The binder covered a surface of a bacterial PqqD family protein where strands, bearing both hydrophobic and charged side chains, met loops and neighbouring helices. It was a nanobody of 121 residues.

The target sequence: MEFKRHVKWRTEKFGAVIFETLKEKLFITNDIGADILKGIGEGKAADEIVRELAEIYNCDKAVIQKDVNEYIASLTQNGIIAGETE

The starting nanobody: QVQLQESGGGLVQPGGSLRLSCAASGRISGYHVMSWFRQAPGKEREFVAVAFREDEENFYADSVQGRFTVSRDDAKNTVYLQMNSLKPEDTAVYYCAIVLPLFSLKPYYYWGQGTQVTVSS

Predicted starting complex, target first:
Amino acid sequence: MEFKRHVKWRTEKFGAVIFETLKEKLFITNDIGADILKGIGEGKAADEIVRELAEIYNCDKAVIQKDVNEYIASLTQNGIIAGETE
Amino acid sequence: QVQLQESGGGLVQPGGSLRLSCAASGRISGYHVMSWFRQAPGKEREFVAVAFREDEENFYADSVQGRFTVSRDDAKNTVYLQMNSLKPEDTAVYYCAIVLPLFSLKPYYYWGQGTQVTVSS
């Protein structure tokens, strides 16, 4: 998965900001959302992101996996990222 | 709870200028982002501009880039929109909004009541 060409994003002190430039949609997220965005930008797969977040936050991998998968689905639905087939 | 009040709207000639203000009152916990949206009759509410606390790299809709300037006064919890070179296409109700940085990409907005801007000969 990778960011779409028309997406600008950056980390901020509060987390991160995403601006989708075609539909001009603004998205704001916290530190956890920013960590997921960083992993995507580094080319990490969802499984690797889940493992890293589970370690960082010392919590159940199954819970983190559900949260990460839902977040990635939301990024896709909002035109922020594309999977391997897109 | 948070309340937002816009002011500064009105009737103006094409090429004219207006300055909108939006003051936030009530308790806002943590960092927040202040922004402007607008809605013309029969259209969806659309993004106009967003102001960050340090004014670094504010974002604007393409249709207003170079004509509108957003700024904020954090001490007054107020966001401003300076609108120059106004066009009839800028006619809309202008809303300010506060967005909180949450984990979800489905943020809860606090919306103001809106202020009418009408650009007409």

All the structures and binding outcomes we will discuss were computed, and none was measured. Numbering runs sequentially along each chain, without an antibody scheme. Each variant changed the nanobody and was compared with the template, the best design up to that point.

## Variant 1

Once p.Glu54Asp and p.Pro101Gly were introduced, the predicted interaction weakened sharply, and no reliable pose emerged. Glu54 in CDR2 had only grazed target Lys13, whereas Pro101 in CDR3 had rested against target Phe14, Ile28 and Thr29. Glycine would remove that packing and loosen the loop, a plausible explanation.

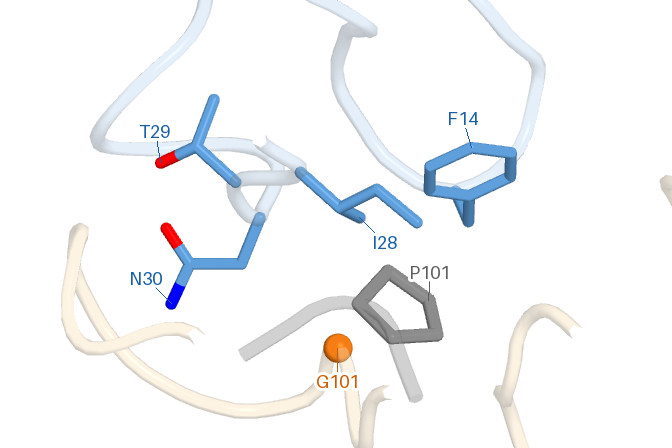
The p.Pro101Gly change near target Phe14, Ile28 and Thr29, with the old side chain gray, the new orange and target residues blue. These views use one predicted model apiece and draw its polar contacts as dashes; a bond that most other predictions lack is treated as absent in the text.

## Variant 2

Together, p.Phe52Tyr and p.Ser104Phe greatly impaired predicted binding, leaving no convincing pose. Phe52 in CDR2 had packed against target Arg10, Phe14 and Val17, while Ser104 in CDR3 had just brushed target Ile28. Either an added hydroxyl or a bulky new ring may have been hard to accommodate.

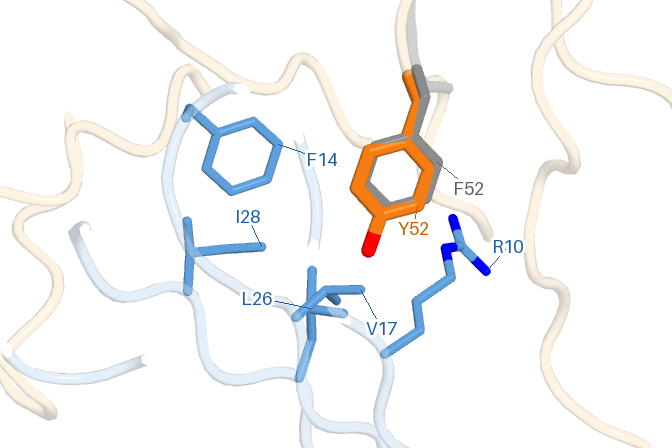
The p.Phe52Tyr change, laid onto the template's pose, near target Arg10, Phe14 and Val17.

## Variant 3

The variant with p.Val99Gly, p.Phe103Tyr and p.Leu105Gly performed far worse than the template in prediction, and could not be placed reliably. In CDR3, Val99 had covered target Ile28, Phe103 had lain against target Ile32, Gly33, Ile36, Asp67 and Tyr71, and Leu105 had met target Phe27, Tyr71, Ser74 and Leu75. The glycines probably cost both packing and rigidity.

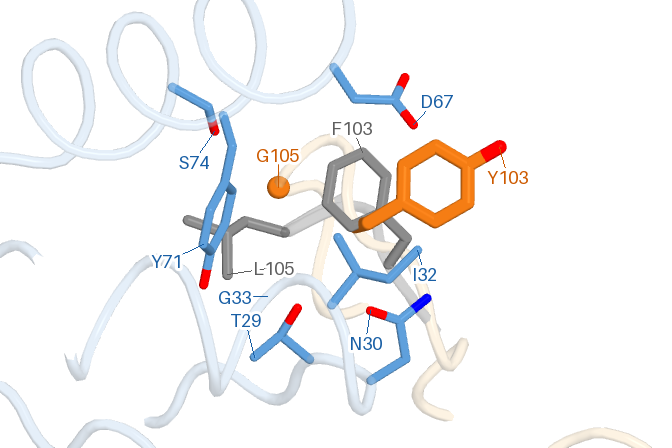
The p.Phe103Tyr and p.Leu105Gly changes near target Ile32, Asp67, Tyr71 and Ser74.

## Variant 4

With p.Phe52Trp, p.Ser104Asp and p.Leu105Arg, the computed strength of binding shrank drastically, and the pose became uncertain. Tryptophan may have crowded the site beside target Phe14 and Val17, while arginine brought charge to where leucine had met target Phe27 and Leu75.

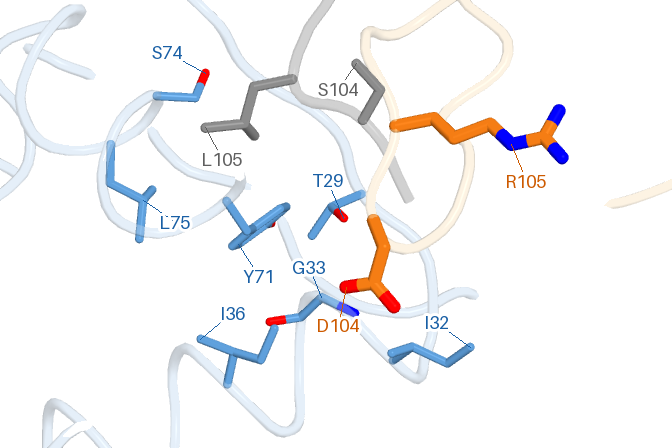
The p.Leu105Arg and p.Ser104Asp changes, laid onto the template's pose, near target Tyr71, Ser74 and Leu75.

## Variant 5

For p.Glu54Asp, p.Glu57Asp and p.Leu105Glu, the predicted verdict was strongly destabilizing, with no dependable pose. Glu57 in CDR2 had bonded to target Arg10 through backbone, which aspartate could in principle preserve. The likelier suspect was a carboxylate replacing leucine in largely hydrophobic surroundings.

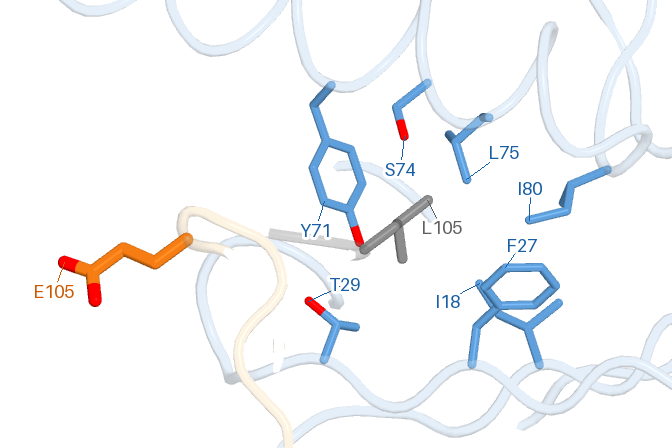
The p.Leu105Glu change, laid onto the template's pose, near target Phe27, Tyr71 and Leu75.

## Variant 6

Once p.Tyr31Phe and p.Glu56Ser were introduced, the modelled interaction strengthened, and this became the template. Glu56 had skimmed target Arg10; serine instead hydrogen-bonded to target Glu12. A small, neutral donor presumably suited that acidic neighbour. In CDR1, residue 31 let go of target Phe14, and binder His32 took over the contact.

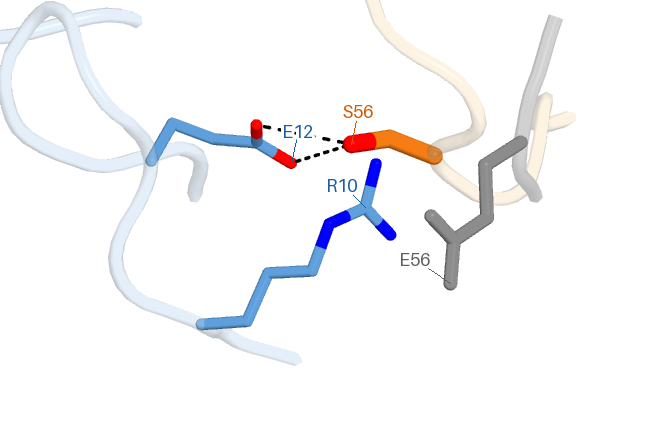
The p.Glu56Ser change near target Arg10 and Glu12.

## Variant 7

When introduced together, p.Ser56Trp and p.Pro101Met severely impaired predicted binding, and no trustworthy pose remained. Tryptophan removed the hydroxyl that had reached target Glu12. Methionine, though hydrophobic, may have been a poor substitute for proline's compact ring against target Phe14 and Ile28.

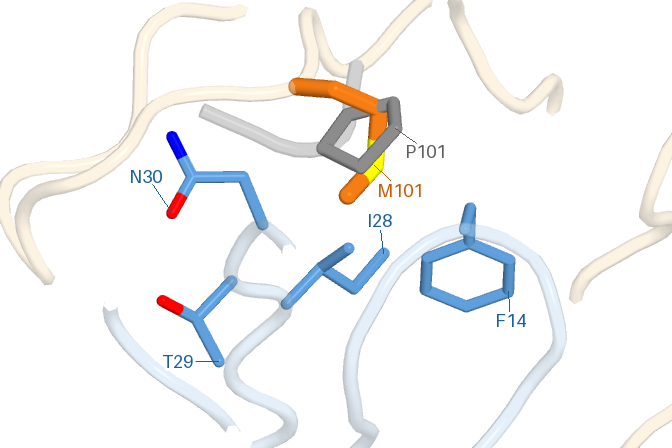
The p.Pro101Met change near target Phe14, Ile28, Thr29 and Asn30.

## Variant 8

Carrying p.Val33Leu, p.Ser56Ala and p.Phe59Tyr, the nanobody performed much worse in the model, without a settled pose. Val33 in CDR1 had packed against target Phe14 and Ile28, and Phe59 in CDR2 against target Arg10, Val17 and Phe19. Enlarging them may have caused crowding, and alanine could not keep serine's bond to target Glu12.

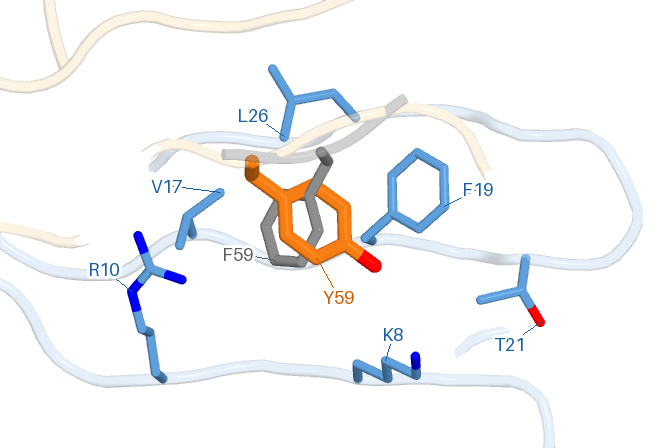
The p.Phe59Tyr change near target Arg10, Val17 and Phe19.

## Variant 9

For p.Leu100Phe with p.Phe103Tyr, predicted binding strength shrank. Residue 100 went from grazing target Ile28 to making no lasting contact. Tyr103 gave up phenylalanine's helix packing and backbone bond to target Thr29, only brushing target Asn30. New contacts from binder Phe31 and Pro101 apparently did not compensate.

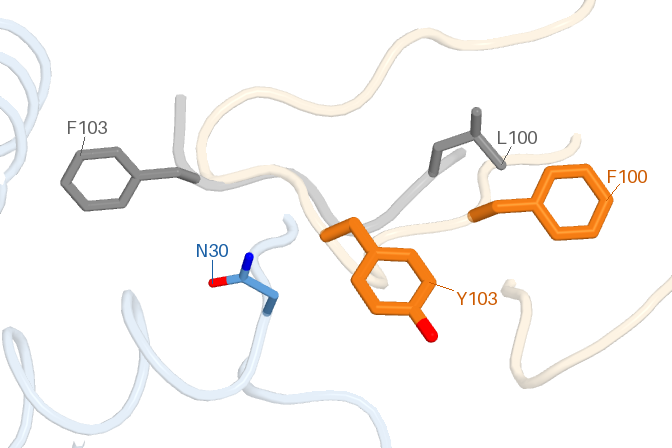
The p.Phe103Tyr and p.Leu100Phe changes near target Asn30, with the old binder laid onto the new pose.

## Variant 10

The computed verdict on p.Phe103Ser and p.Leu105Thr was roughly neutral, so the template stayed. Ser103 left the helices, and Thr105 packed against target Glu70 and Tyr71. Binder Leu102 lost its backbone bonds, but Ser104 gained one to target Thr29, and Pro101 added packing on target Thr29 and Asn30. The loop seemed to have an alternative way of sitting.

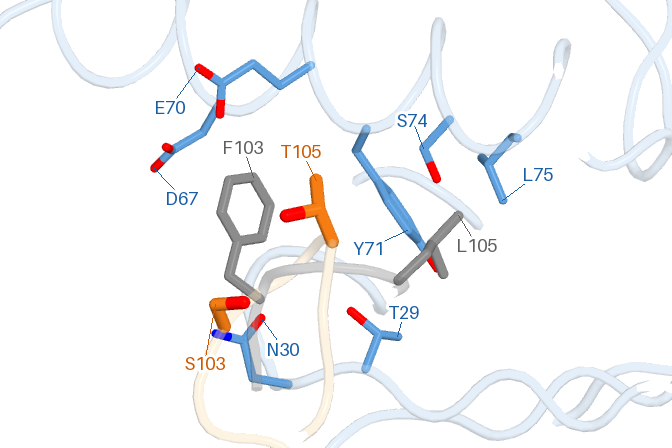
The p.Leu105Thr and p.Phe103Ser changes near target Thr29, Asn30, Glu70 and Tyr71.

## Variant 11

Once p.Phe52Thr and p.Glu57Gln were introduced, the predicted interaction weakened greatly. Gln57 kept the backbone bond to target Arg10. Thr52 hydrogen-bonded to target Arg10 and Glu12 but lost target Phe14, and binder Ser56 lost its own bond to that glutamate. New polar contacts were apparently a poor trade for aromatic packing.

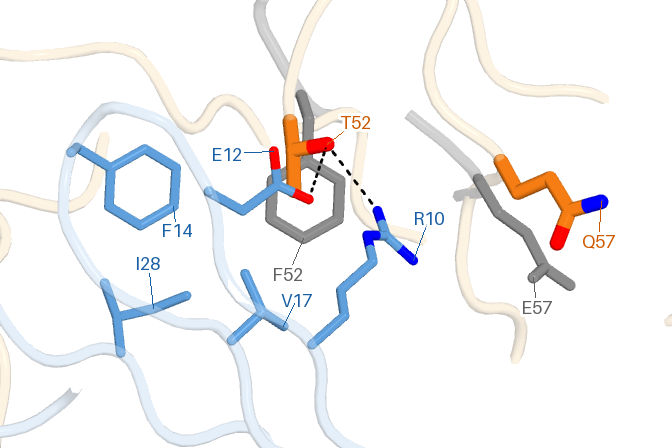
The p.Phe52Thr and p.Glu57Gln changes near target Arg10, Glu12, Phe14 and Val17.

## Variant 12

In combination, p.Asn58Pro, p.Val99Ile and p.Leu105Ser improved predicted binding and were carried forward. Residue 58 in CDR2 had no stable contact before or after. The longer Ile99 reached target Leu26 as well as Ile28. Ser105 exchanged leucine's packing for a backbone hydrogen bond with target Ser74, while binder residues 102 and 103 each lost a backbone bond. No single change could be credited.

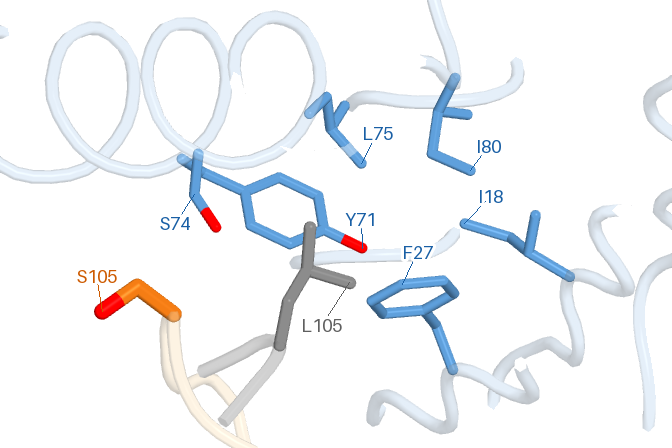
The p.Leu105Ser change near target Phe27, Tyr71, Ser74 and Leu75.

## Variant 13

The p.Val33Ala and p.Phe103Ser variant was predicted to perform far below the template. Ala33 kept target Ile28 but lost Phe14, and Ser103 abandoned its helix packing. The pose shifted, breaking the salt bridge from binder Glu54 to target Lys13 and the backbone bond to target Arg10. Shrinking both side chains may have left too little to hold the orientation.

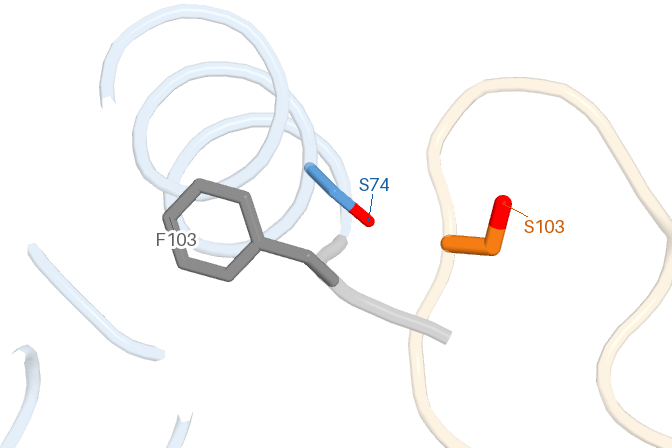
The p.Phe103Ser change near target Ser74, with the old binder laid onto the new pose.

## Variant 14

With p.Phe52Trp, p.Ser56Asp and p.Leu100Ile, modelled binding strength fell steeply, and no credible pose was found. Leu100 had been peripheral. Aspartate put a negative charge where serine had bonded to target Glu12, suggesting repulsion, and tryptophan may have overfilled the space by target Phe14 and Val17.

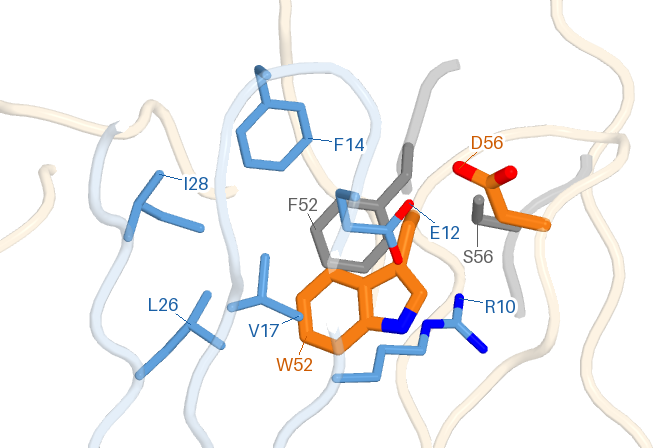
The p.Phe52Trp and p.Ser56Asp changes near target Glu12, Phe14 and Val17.

## Variant 15

For p.Phe103Ser with p.Ser104Pro, the predicted verdict was stabilizing, and this became the template. Ser103 again withdrew from the helices. But residue 104, which had only grazed target Tyr71, now packed against target Asn30, Ile32, Asp67 and Tyr71, with a backbone bond to Thr29. Proline seemed to inherit phenylalanine's job, perhaps stiffening the loop too.

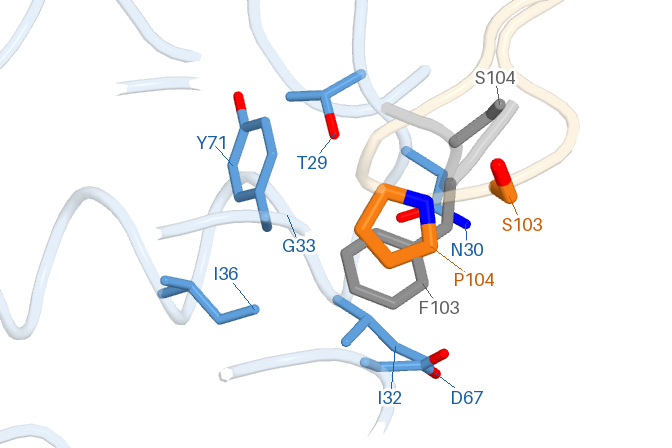
The p.Phe103Ser and p.Ser104Pro changes near target Thr29, Asn30, Ile32, Asp67 and Tyr71.

## Variant 16

Once p.Asp55Gly and p.Leu100Val were introduced, the predicted interaction persisted essentially unaltered, and neither was kept. Neither position held a lasting target contact before or after, which probably explained the tolerance, although binder Pro101 slipped off target Phe14.

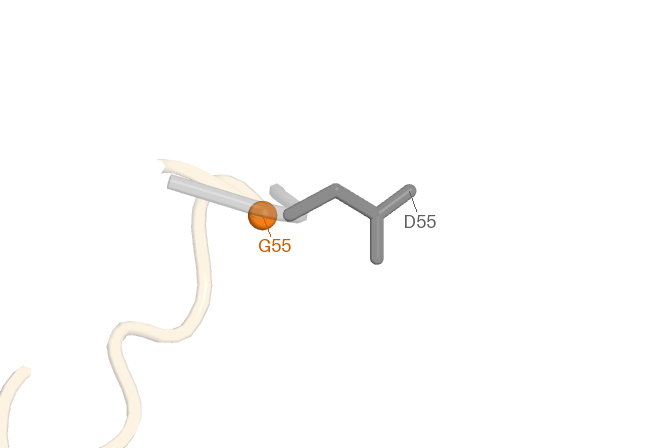
The p.Asp55Gly change, with no target residue close enough to draw.

## Variant 17

Introducing p.Ile99Phe and p.Ser105Asp greatly impaired computed binding. Phe99 still covered target Ile28, and Asp105 still met target Tyr71, but its carboxylate lay close to target Glu70. Binder Pro104 also lost target Asp67. Repulsion from this acidic helix was a reasonable explanation, though the larger ring may have contributed.

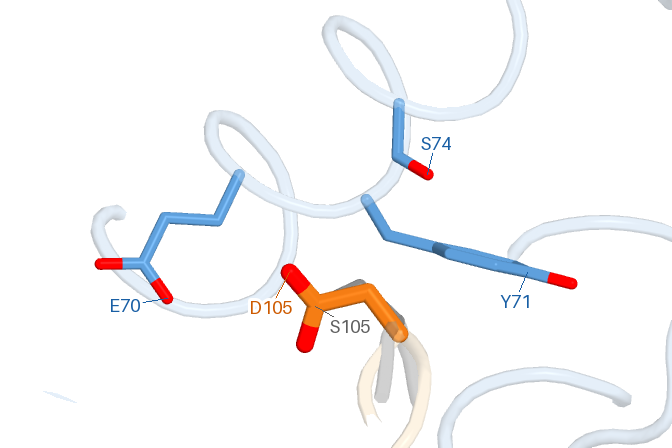
The p.Ser105Asp change near target Glu70, Tyr71 and Ser74.

## Variant 18

The variant combining p.Glu57Arg, p.Ile99Ser and p.Pro104Glu fared far worse in prediction, with no secure pose. Each change offered a possible reason: arginine brought like charge toward target Arg10, serine removed hydrophobic cover from target Ile28, and glutamate replaced a ring that had packed beside target Asp67.

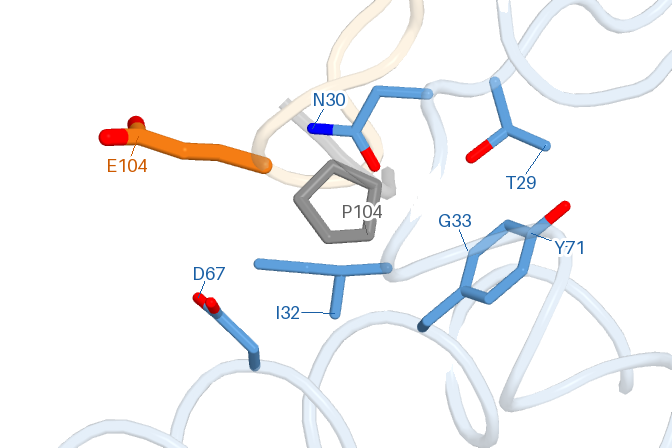
The p.Pro104Glu change, laid onto the template's pose, near target Ile32, Asp67 and Tyr71.

## Variant 19

For p.Pro104Leu with p.Pro107Gly, expected binding strength dropped sharply. Leu104 kept most of proline's contacts, though not target Asn30, and residue 107 still only skimmed target Ile28. Binder Pro101 lost target Thr29 and Asn30. These modest losses hardly explained so large a fall; removing two prolines may have made CDR3 too flexible.

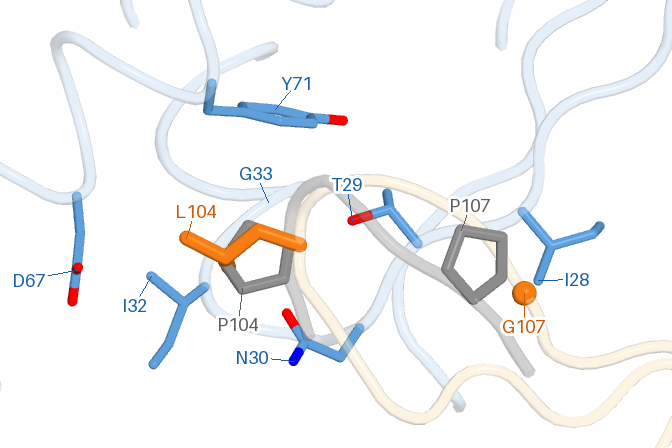
The p.Pro104Leu and p.Pro107Gly changes near target Ile28, Thr29, Asn30 and Tyr71.

## What this target asked for

The best design was variant 15, carrying p.Tyr31Phe, p.Glu56Ser, p.Asn58Pro, p.Val99Ile, p.Phe103Ser, p.Ser104Pro and p.Leu105Ser. It was predicted to bind far better than the start, with a confidently modelled interface.

Its sequence: QVQLQESGGGLVQPGGSLRLSCAASGRISGFHVMSWFRQAPGKEREFVAVAFREDSEPFYADSVQGRFTVSRDDAKNTVYLQMNSLKPEDTAVYYCAIILPLSPSKPYYYWGQGTQVTVSS

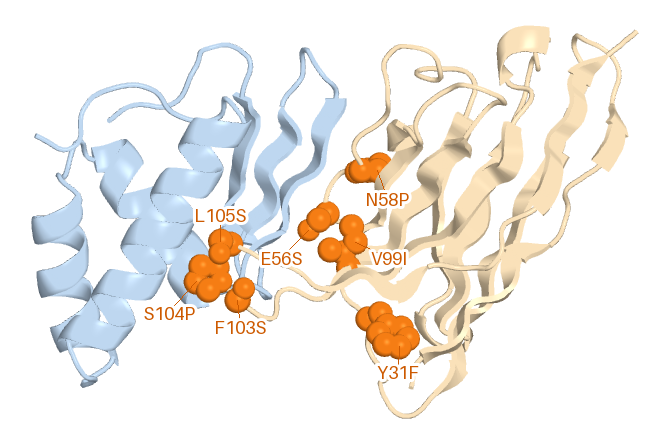
The final complex, with the target pale blue, the binder pale orange and side chains differing from the start as orange spheres.

Because changes always came in groups, the lessons for single positions remain inferences. Over target Phe14, Val17, Phe19, Leu26 and Ile28, the predictions favored closely fitting hydrophobic side chains: binder Val33, Phe52, Phe59 and Ile99, supported by His32, Phe47 and Val50. At the polar edge, they favored a small hydroxyl at binder position 56 for target Glu12, alongside the Glu54 salt bridge to target Lys13 and backbone bonds from binder Glu57 and Asp62 to target Arg10 and Glu24.

In CDR3, they favored prolines at 101 and 104, spanning the target from Phe14 to Tyr71, with small serines at 103 and 105 in that arrangement. They disfavored resizing binder residues 33 and 52, replacing those prolines, putting charge at 104 or 105, and placing acidic side chains beside target Glu12, Asp67 or Glu70.